A binder for this site on the HPr family phosphocarrier protein from Propionibacteriaceae faces a mixed chemical problem. Small and branched hydrocarbon side chains lie among histidines, charged groups and exposed backbone. Covering the hydrocarbon releases water and is generally favorable, but any polar group buried along the way needs a new partner. The structures and effects on binding described here come from a structure prediction model, so they are presumably sensible estimates, and none has been measured.

The target sequence is: MMSRTVVVADPQGVHAMLVHELCQTADEYSSSVWILTQGNRSSLARAVELLALGIRSGTPVKVVADGIDEAEALAAVCALLEFAP

The starting design, a minibinder of 93 residues, is: SIKVAVYVDILIAIQKILEAIREKGLYSKVSEDDKNYLKLIIKKIKKYGDPNNKSVNKVIKILEDAVKEEKLVDILKAFKRLAEVLSEIKKQL

Co-folded model of the target and the binder:
């Protein structure tokens, strides 16, 4: 299990297109990936729940990956969050 | 692809209703702008979606029923069913 805290760089926050990209990227790995922020948790397997968190730009989020490829999964997901398009 | 565009359009519709609830409250009336946006999304799905795909047809029906609702809370109930159908569509991507 590995985790990293990143700041959401996208000016629109964790909006619909970014949710899709996060969930699709997480699906490429066998590890489970989820986000913790402000006392809430959402799996990247559950796009609607992640979208419902309403995570805004500049919000610190903790990304957690657990599995055989957890390092790669964590790096890929964190990159999407901390580097704006 | 066309399937990805449909999937994202559904997420955008959900996001817009969730934002309206955050701004106005769960029991607020559905605005005409909200209804018009849902109708636009339905049009796009009908134009670009696979008419033989059962999941796409389920989405259209759910959204058409949601357009008729008066309060945001009732649209949100419809969106719980959308989340299940979205999982089906995603598996096809």
């Amino acid at each position: 299990m590995m985790s990293r805290t990143v700041v959401v760089a996208d000016p629109q926050g964790v909006h619909a297109m970014l949710v899709h990209e996060l969930c699709q990227t997480a699906d490429e790995y066998s590890s489970s990936v989820w986000i913790l922020t402000q006392g809430n948790r959402s799996s990247l397997a559950r796009a609607v729940e992640l979208l419902a968190l309403g995570i805004r730009s500049g919000t610190p989020v903790k990304v957690v990956a657990d599995g055989i490829d957890e390092a790669e999964a964590l790096a890929a997901v964190c990159a999407l969050l901390e580097f704006a398009p | 692809s066309i399937k990805v565009a449909v999937y994202v359009d559904i997420l955008i519709a959900i996001q817009k209703i969730l934002e309206a609830i955050r701004e106005k409250g769960l029991y607020s009336k559905v605005s005409e702008d909200d209804k018009n946006y849902l109708k636009l999304i339905i049009k796009k799905i009908k134009k670009y979606g696979d008419p033989n795909n059962k999941s796409v047809n389920k989405v259209i029906k759910i959204l058409e029923d949601a357009v008729k609702e008066e309060k945001l809370v009732d649209i949100l109930k419809a969106f719980k069913r959308l989340a299940e159908v979205l999982s089906e569509i995603k598996k096809q991507l």

The binder meets the target with two helices. Along helix 1, V4, Y7, V8 and L11 gather around target H20, while I14, Q15 and L18 lie against target L51. Binder Q15 also hydrogen bonds to the backbone of target A16. From helix 4, A83 meets target V48 and K90 meets target C23. Each trial is made on, and compared with, the best design so far, called the parent sequence.

In trial 1, K90Q is predicted to be strongly advantageous. Both the old lysine and the new glutamine rest against target C23, so the contacts alone do not explain the gain. One possibility is that a neutral amide is easier to shield from water here than a charged amine. The mutation joins the parent sequence.

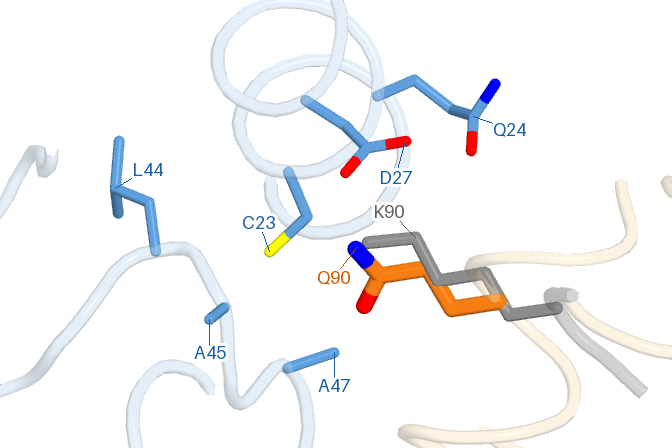
Binder mutation K90Q, with the old side chain in gray, the new one in orange and target residues, including C23, Q24 and D27, in blue. In every panel, a dashed line is a polar contact in that particular model; the description keeps to bonds found in a majority of the models.

Trial 2, L11E, is predicted to be severely damaging. The leucine on helix 1 fits among target A16, H20 and L51, and with glutamate there the binder can no longer be placed reliably. The likely cause is the cost of burying a carboxylate in largely nonpolar surroundings, and L11 stays.

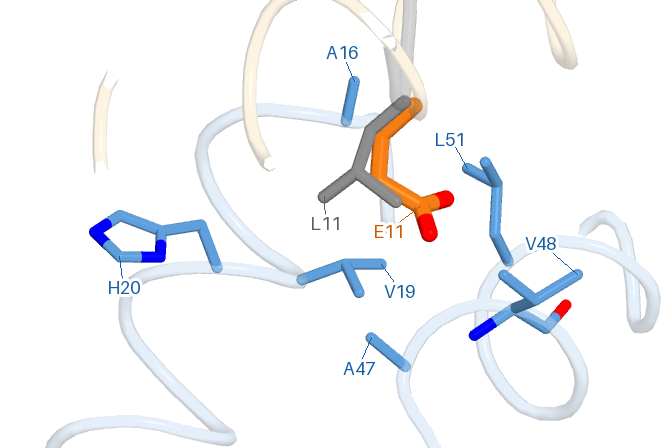
L11E, laid onto the pose of the parent sequence, among target A16, H20, V48 and L51.

Trial 3 puts proline at the same position, L11P, and the predicted damage is again severe. No dependable arrangement of the complex emerges. Proline is nonpolar, but it lacks the reach of leucine and the backbone NH that a helix needs, so it probably both underfills the site and distorts helix 1.

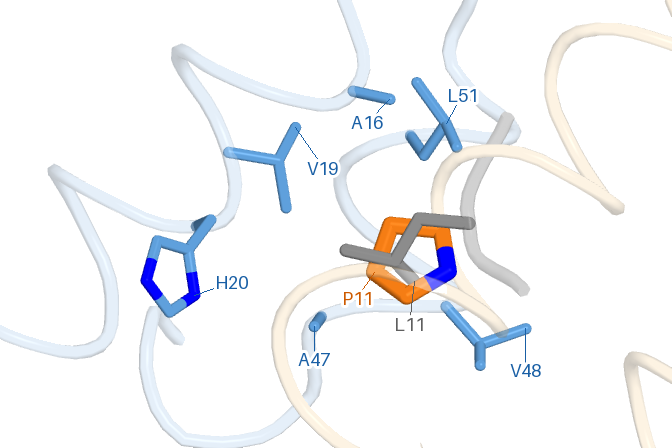
L11P with target A16, V19, H20 and L51.

The pair Q15K+L93K, in trial 4, is expected to be highly damaging. In the parent sequence, Q15 lies against target H15 and L51 and bonds to the A16 backbone, whereas the terminal L93 only grazes target H20 and Q24. With both lysines present, the placement of the binder becomes uncertain. Loss of the glutamine is the more plausible cause, although this trial cannot separate the two mutations.

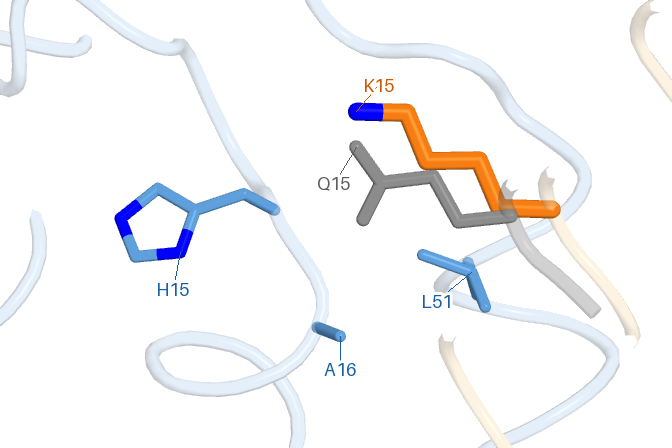
Q15K beside target H15, A16 and L51.

For K91E, trial 5, the prediction is heavy damage. The lysine on helix 4 makes only a marginal contact with target D27, and the glutamate makes no lasting contact with the target. So small a change in contact hardly accounts for the result. Charge acts at a distance, however, and the mutation may turn an attraction to D27 into a repulsion.

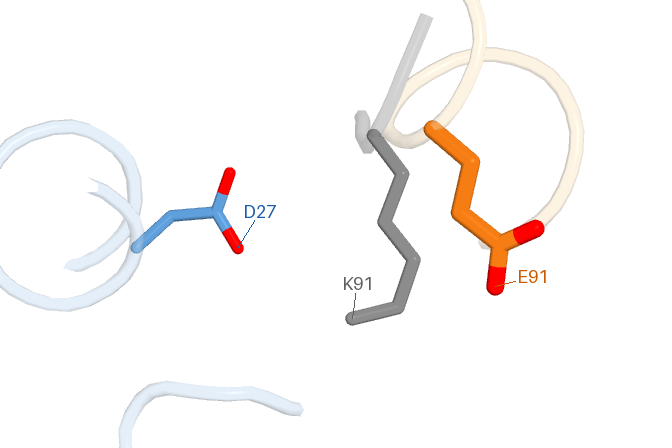
K91E near target D27.

Trial 6 makes the single mutation Q15T, which is predicted to be very damaging. Threonine only skims target A16 and L51, giving up the backbone hydrogen bond and the contact with target H15. Binder L11 also loses its contact with target H20. Polarity alone seems insufficient here: the side chain apparently has to carry a suitable hydrogen bonding group as far as the target backbone.

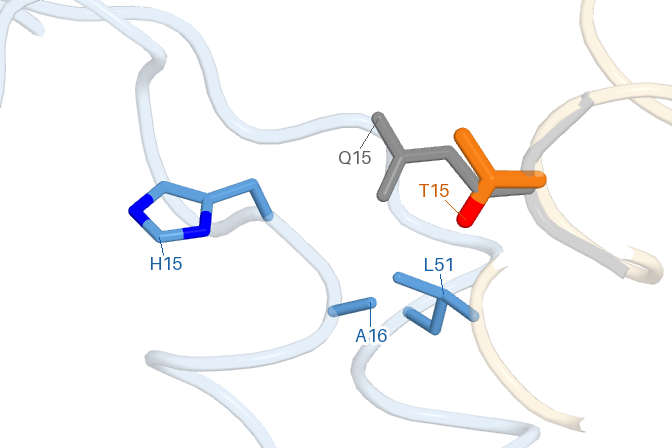
Q15T with target H15, A16 and L51.

In trial 7, L11Y+A83V is computed to be severely damaging. The original leucine nestles against target A16, H20 and L51 and the alanine against target V48, but the variant has no well defined position on the target. Both mutations add bulk where the proteins already touch, which suggests crowding, though either could be responsible.

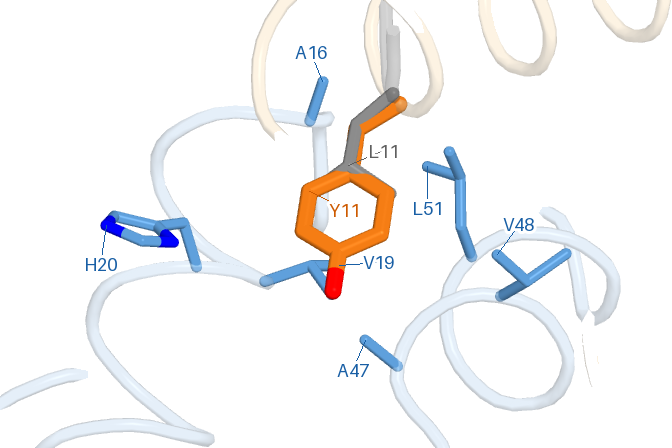
L11Y among target A16, H20, V48 and L51.

S87A+L93M, trial 8, is predicted to be damaging, though less drastically. On helix 4, residue 87 stays in faint contact with target A45 and R46 after losing its hydroxyl. At the chain end, methionine keeps the slight contact with target H20 but not that with Q24. These small differences do not clearly explain the loss or assign it to one mutation, and neither is kept.

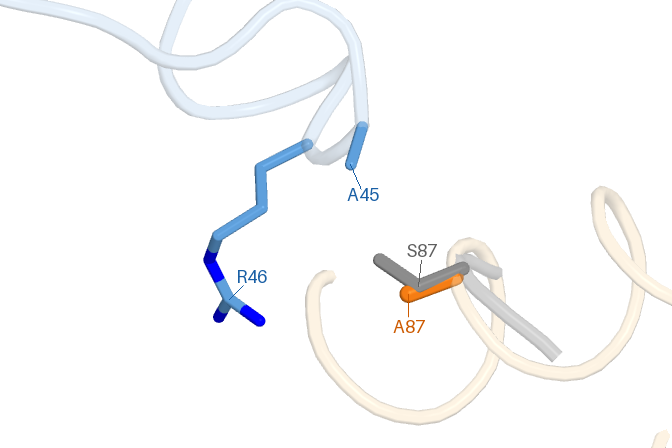
S87A next to target A45 and R46.

Trial 9, V8L, is predicted to be tolerated, with essentially no change. Leucine covers target M17 and H20 just as valine does. This position on helix 1 seems to have room for an extra carbon without profiting from it, and the parent sequence keeps valine.

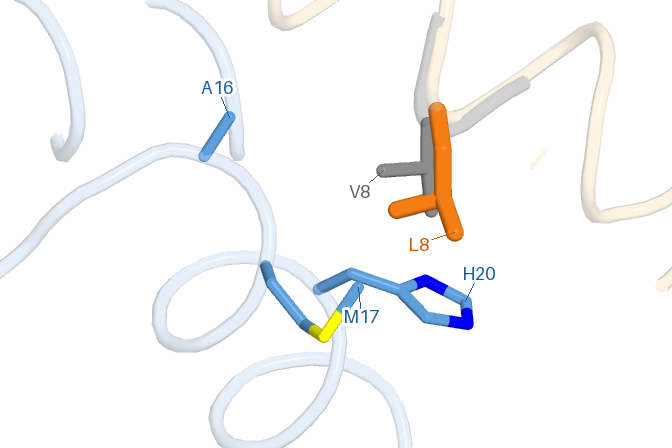
V8L with target A16, M17 and H20.

The model expects Q90G, in trial 10, to be damaging. Glutamine leans on target C23, while glycine has no persistent contact with the target and is also a poor helix former. Together with trial 1, this suggests that the position benefits from a side chain that reaches the target without bringing a positive charge. Q90 is retained.

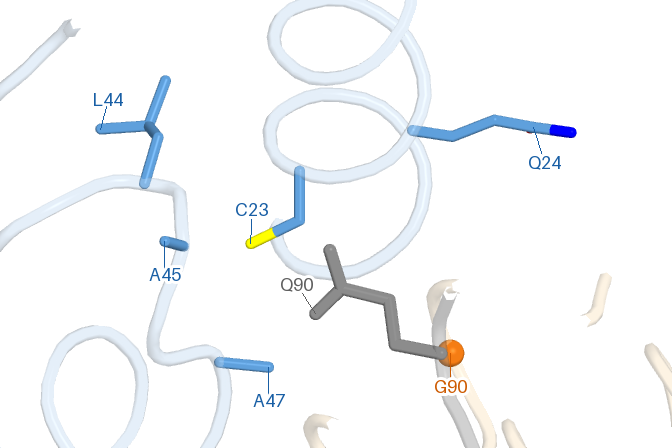
Q90G near target C23, Q24 and A45.

Trial 11 combines Q15G+K91P and is predicted to be very damaging. Glycine removes the amide that bonds to the backbone of target A16, and proline removes the positive charge near target D27. Each may also weaken its own helix. The binder finds no convincing position, and the blame cannot be divided between the two.

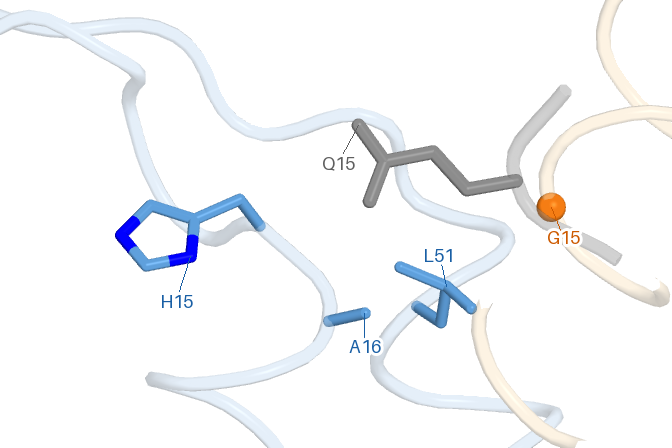
Q15G beside target H15, A16 and L51.

With I14V, in trial 12, the predicted effect is neutral. The shorter side chain on helix 1 still meets target L51 but no longer reaches V48, while binder L11 gains a contact with target A47. The gain may offset the loss. The parent sequence keeps I14.

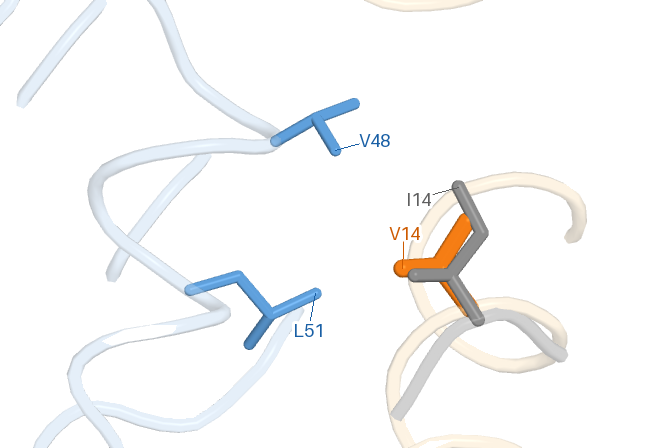
I14V with target V48 and L51.

I12G, trial 13, is predicted to be tolerated, leaving the design about level. Isoleucine and glycine alike only brush target A16, so this side chain on helix 1 appears to contribute little to recognition. The mutation is not carried forward.

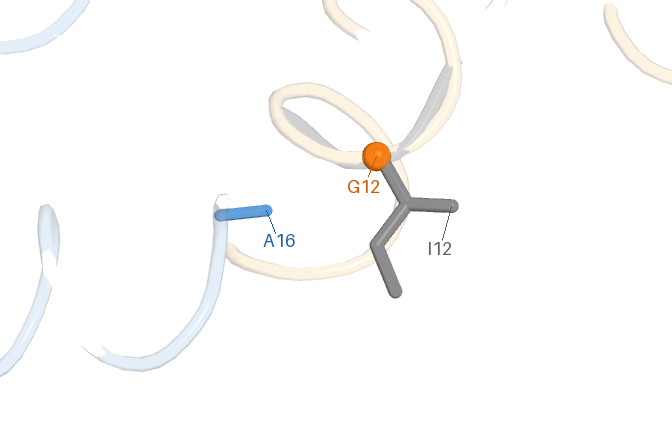
I12G next to target A16.

In trial 14, Y7F+L93I is predicted to be strongly damaging. Phenylalanine lies against target H20 as tyrosine does, residue 93 loses its light touch on target H20 and Q24, and binder L11 picks up target A47. These shifts do not explain so large a loss. The tyrosine hydroxyl, the shape of the terminal leucine or both may matter.

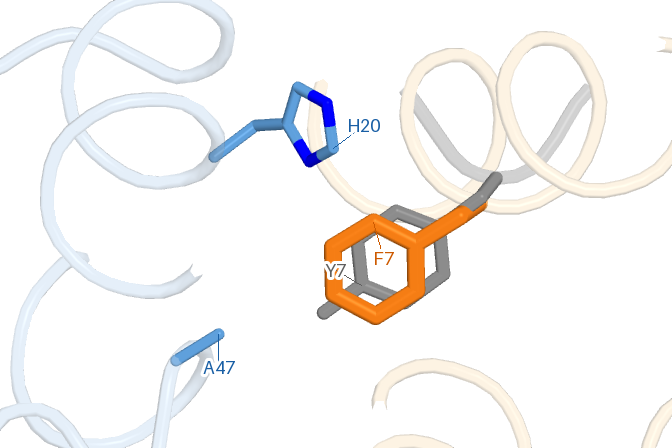
Y7F with target H20 and A47.

Trial 15, I45L+E84D, is predicted to be advantageous. Binder residue 45, on helix 2, has no regular contact with the target in either form, and residue 84, on helix 4, forms a salt bridge with target R46 both before and after. The contacts therefore leave the gain unexplained. A shorter acid might hold the bridge with less loss of flexibility, or leucine might suit the binder's own fold better. Both mutations enter the parent sequence.

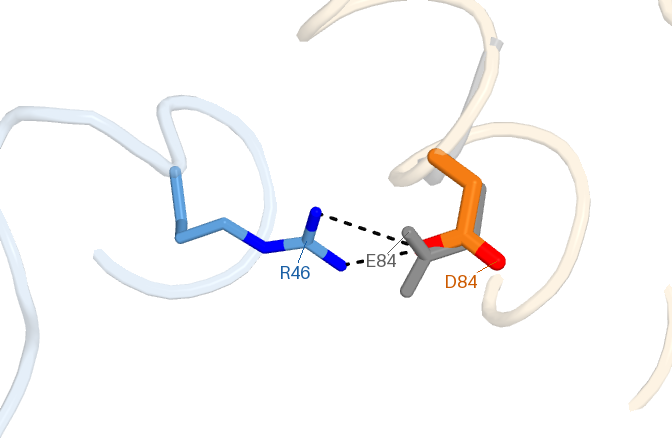
E84D beside target R46.

For S87D, in trial 16, the predicted effect is advantageous. In the current parent sequence, the serine hydrogen bonds to the backbone of target A45. Aspartate instead lies against target R46, forms a salt bridge with it and hydrogen bonds to the backbone of target A47. A carboxylate probably suits this spot because it can pair with the arginine and accept a bond from a backbone NH at once. The mutation is kept.

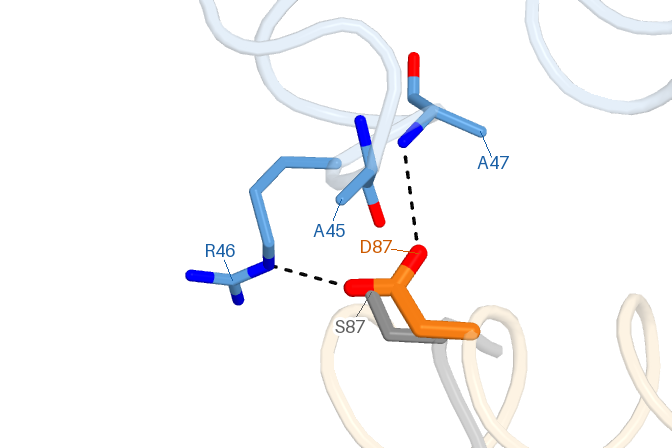
S87D with target A45, R46 and A47.

The best design overall carries K90Q+I45L+E84D+S87D. It is predicted to be far better than the starting design, and its interface is modelled with confidence.

Its sequence is: SIKVAVYVDILIAIQKILEAIREKGLYSKVSEDDKNYLKLIIKKLKKYGDPNNKSVNKVIKILEDAVKEEKLVDILKAFKRLADVLDEIQKQL

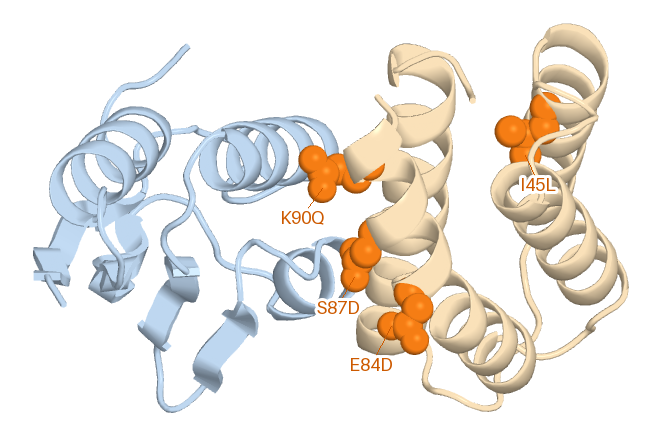
The whole final complex, with the target in pale blue, the binder in pale orange and the side chains that differ from the start as orange spheres.

The predictions favor a binder that lays a closely fitted, mostly nonpolar helix face across target A16, H20 and L51. Binder position 11 calls for a medium hydrophobic side chain such as leucine, and position 15 for a glutamine that reaches the backbone of target A16. Around them, binder V4, Y7 and V8 cover target H20, binder I14 and A83 cover target V48, and binder L18 and R22 engage target A52, the arginine through a hydrogen bond to its backbone. Binder positions 8 and 14 accept the modest changes in hydrophobic size that were tried, and position 12 accepts even glycine.

On helix 4, the predictions favor aspartate at 87, with another acid at 84, to meet target R46. Glutamine is preferred to lysine or glycine at 90, although its contact with target C23 is not among those of the final model, and lysine is preferred to glutamate at 91, near target D27. The clearest things to avoid are a negative charge or proline at 11, a short side chain such as threonine at 15, and an acid at 91. Added bulk at 11 and 83, loss of the Y7 hydroxyl and replacement of L93 also deserve caution, but their predicted costs appear only in paired mutations.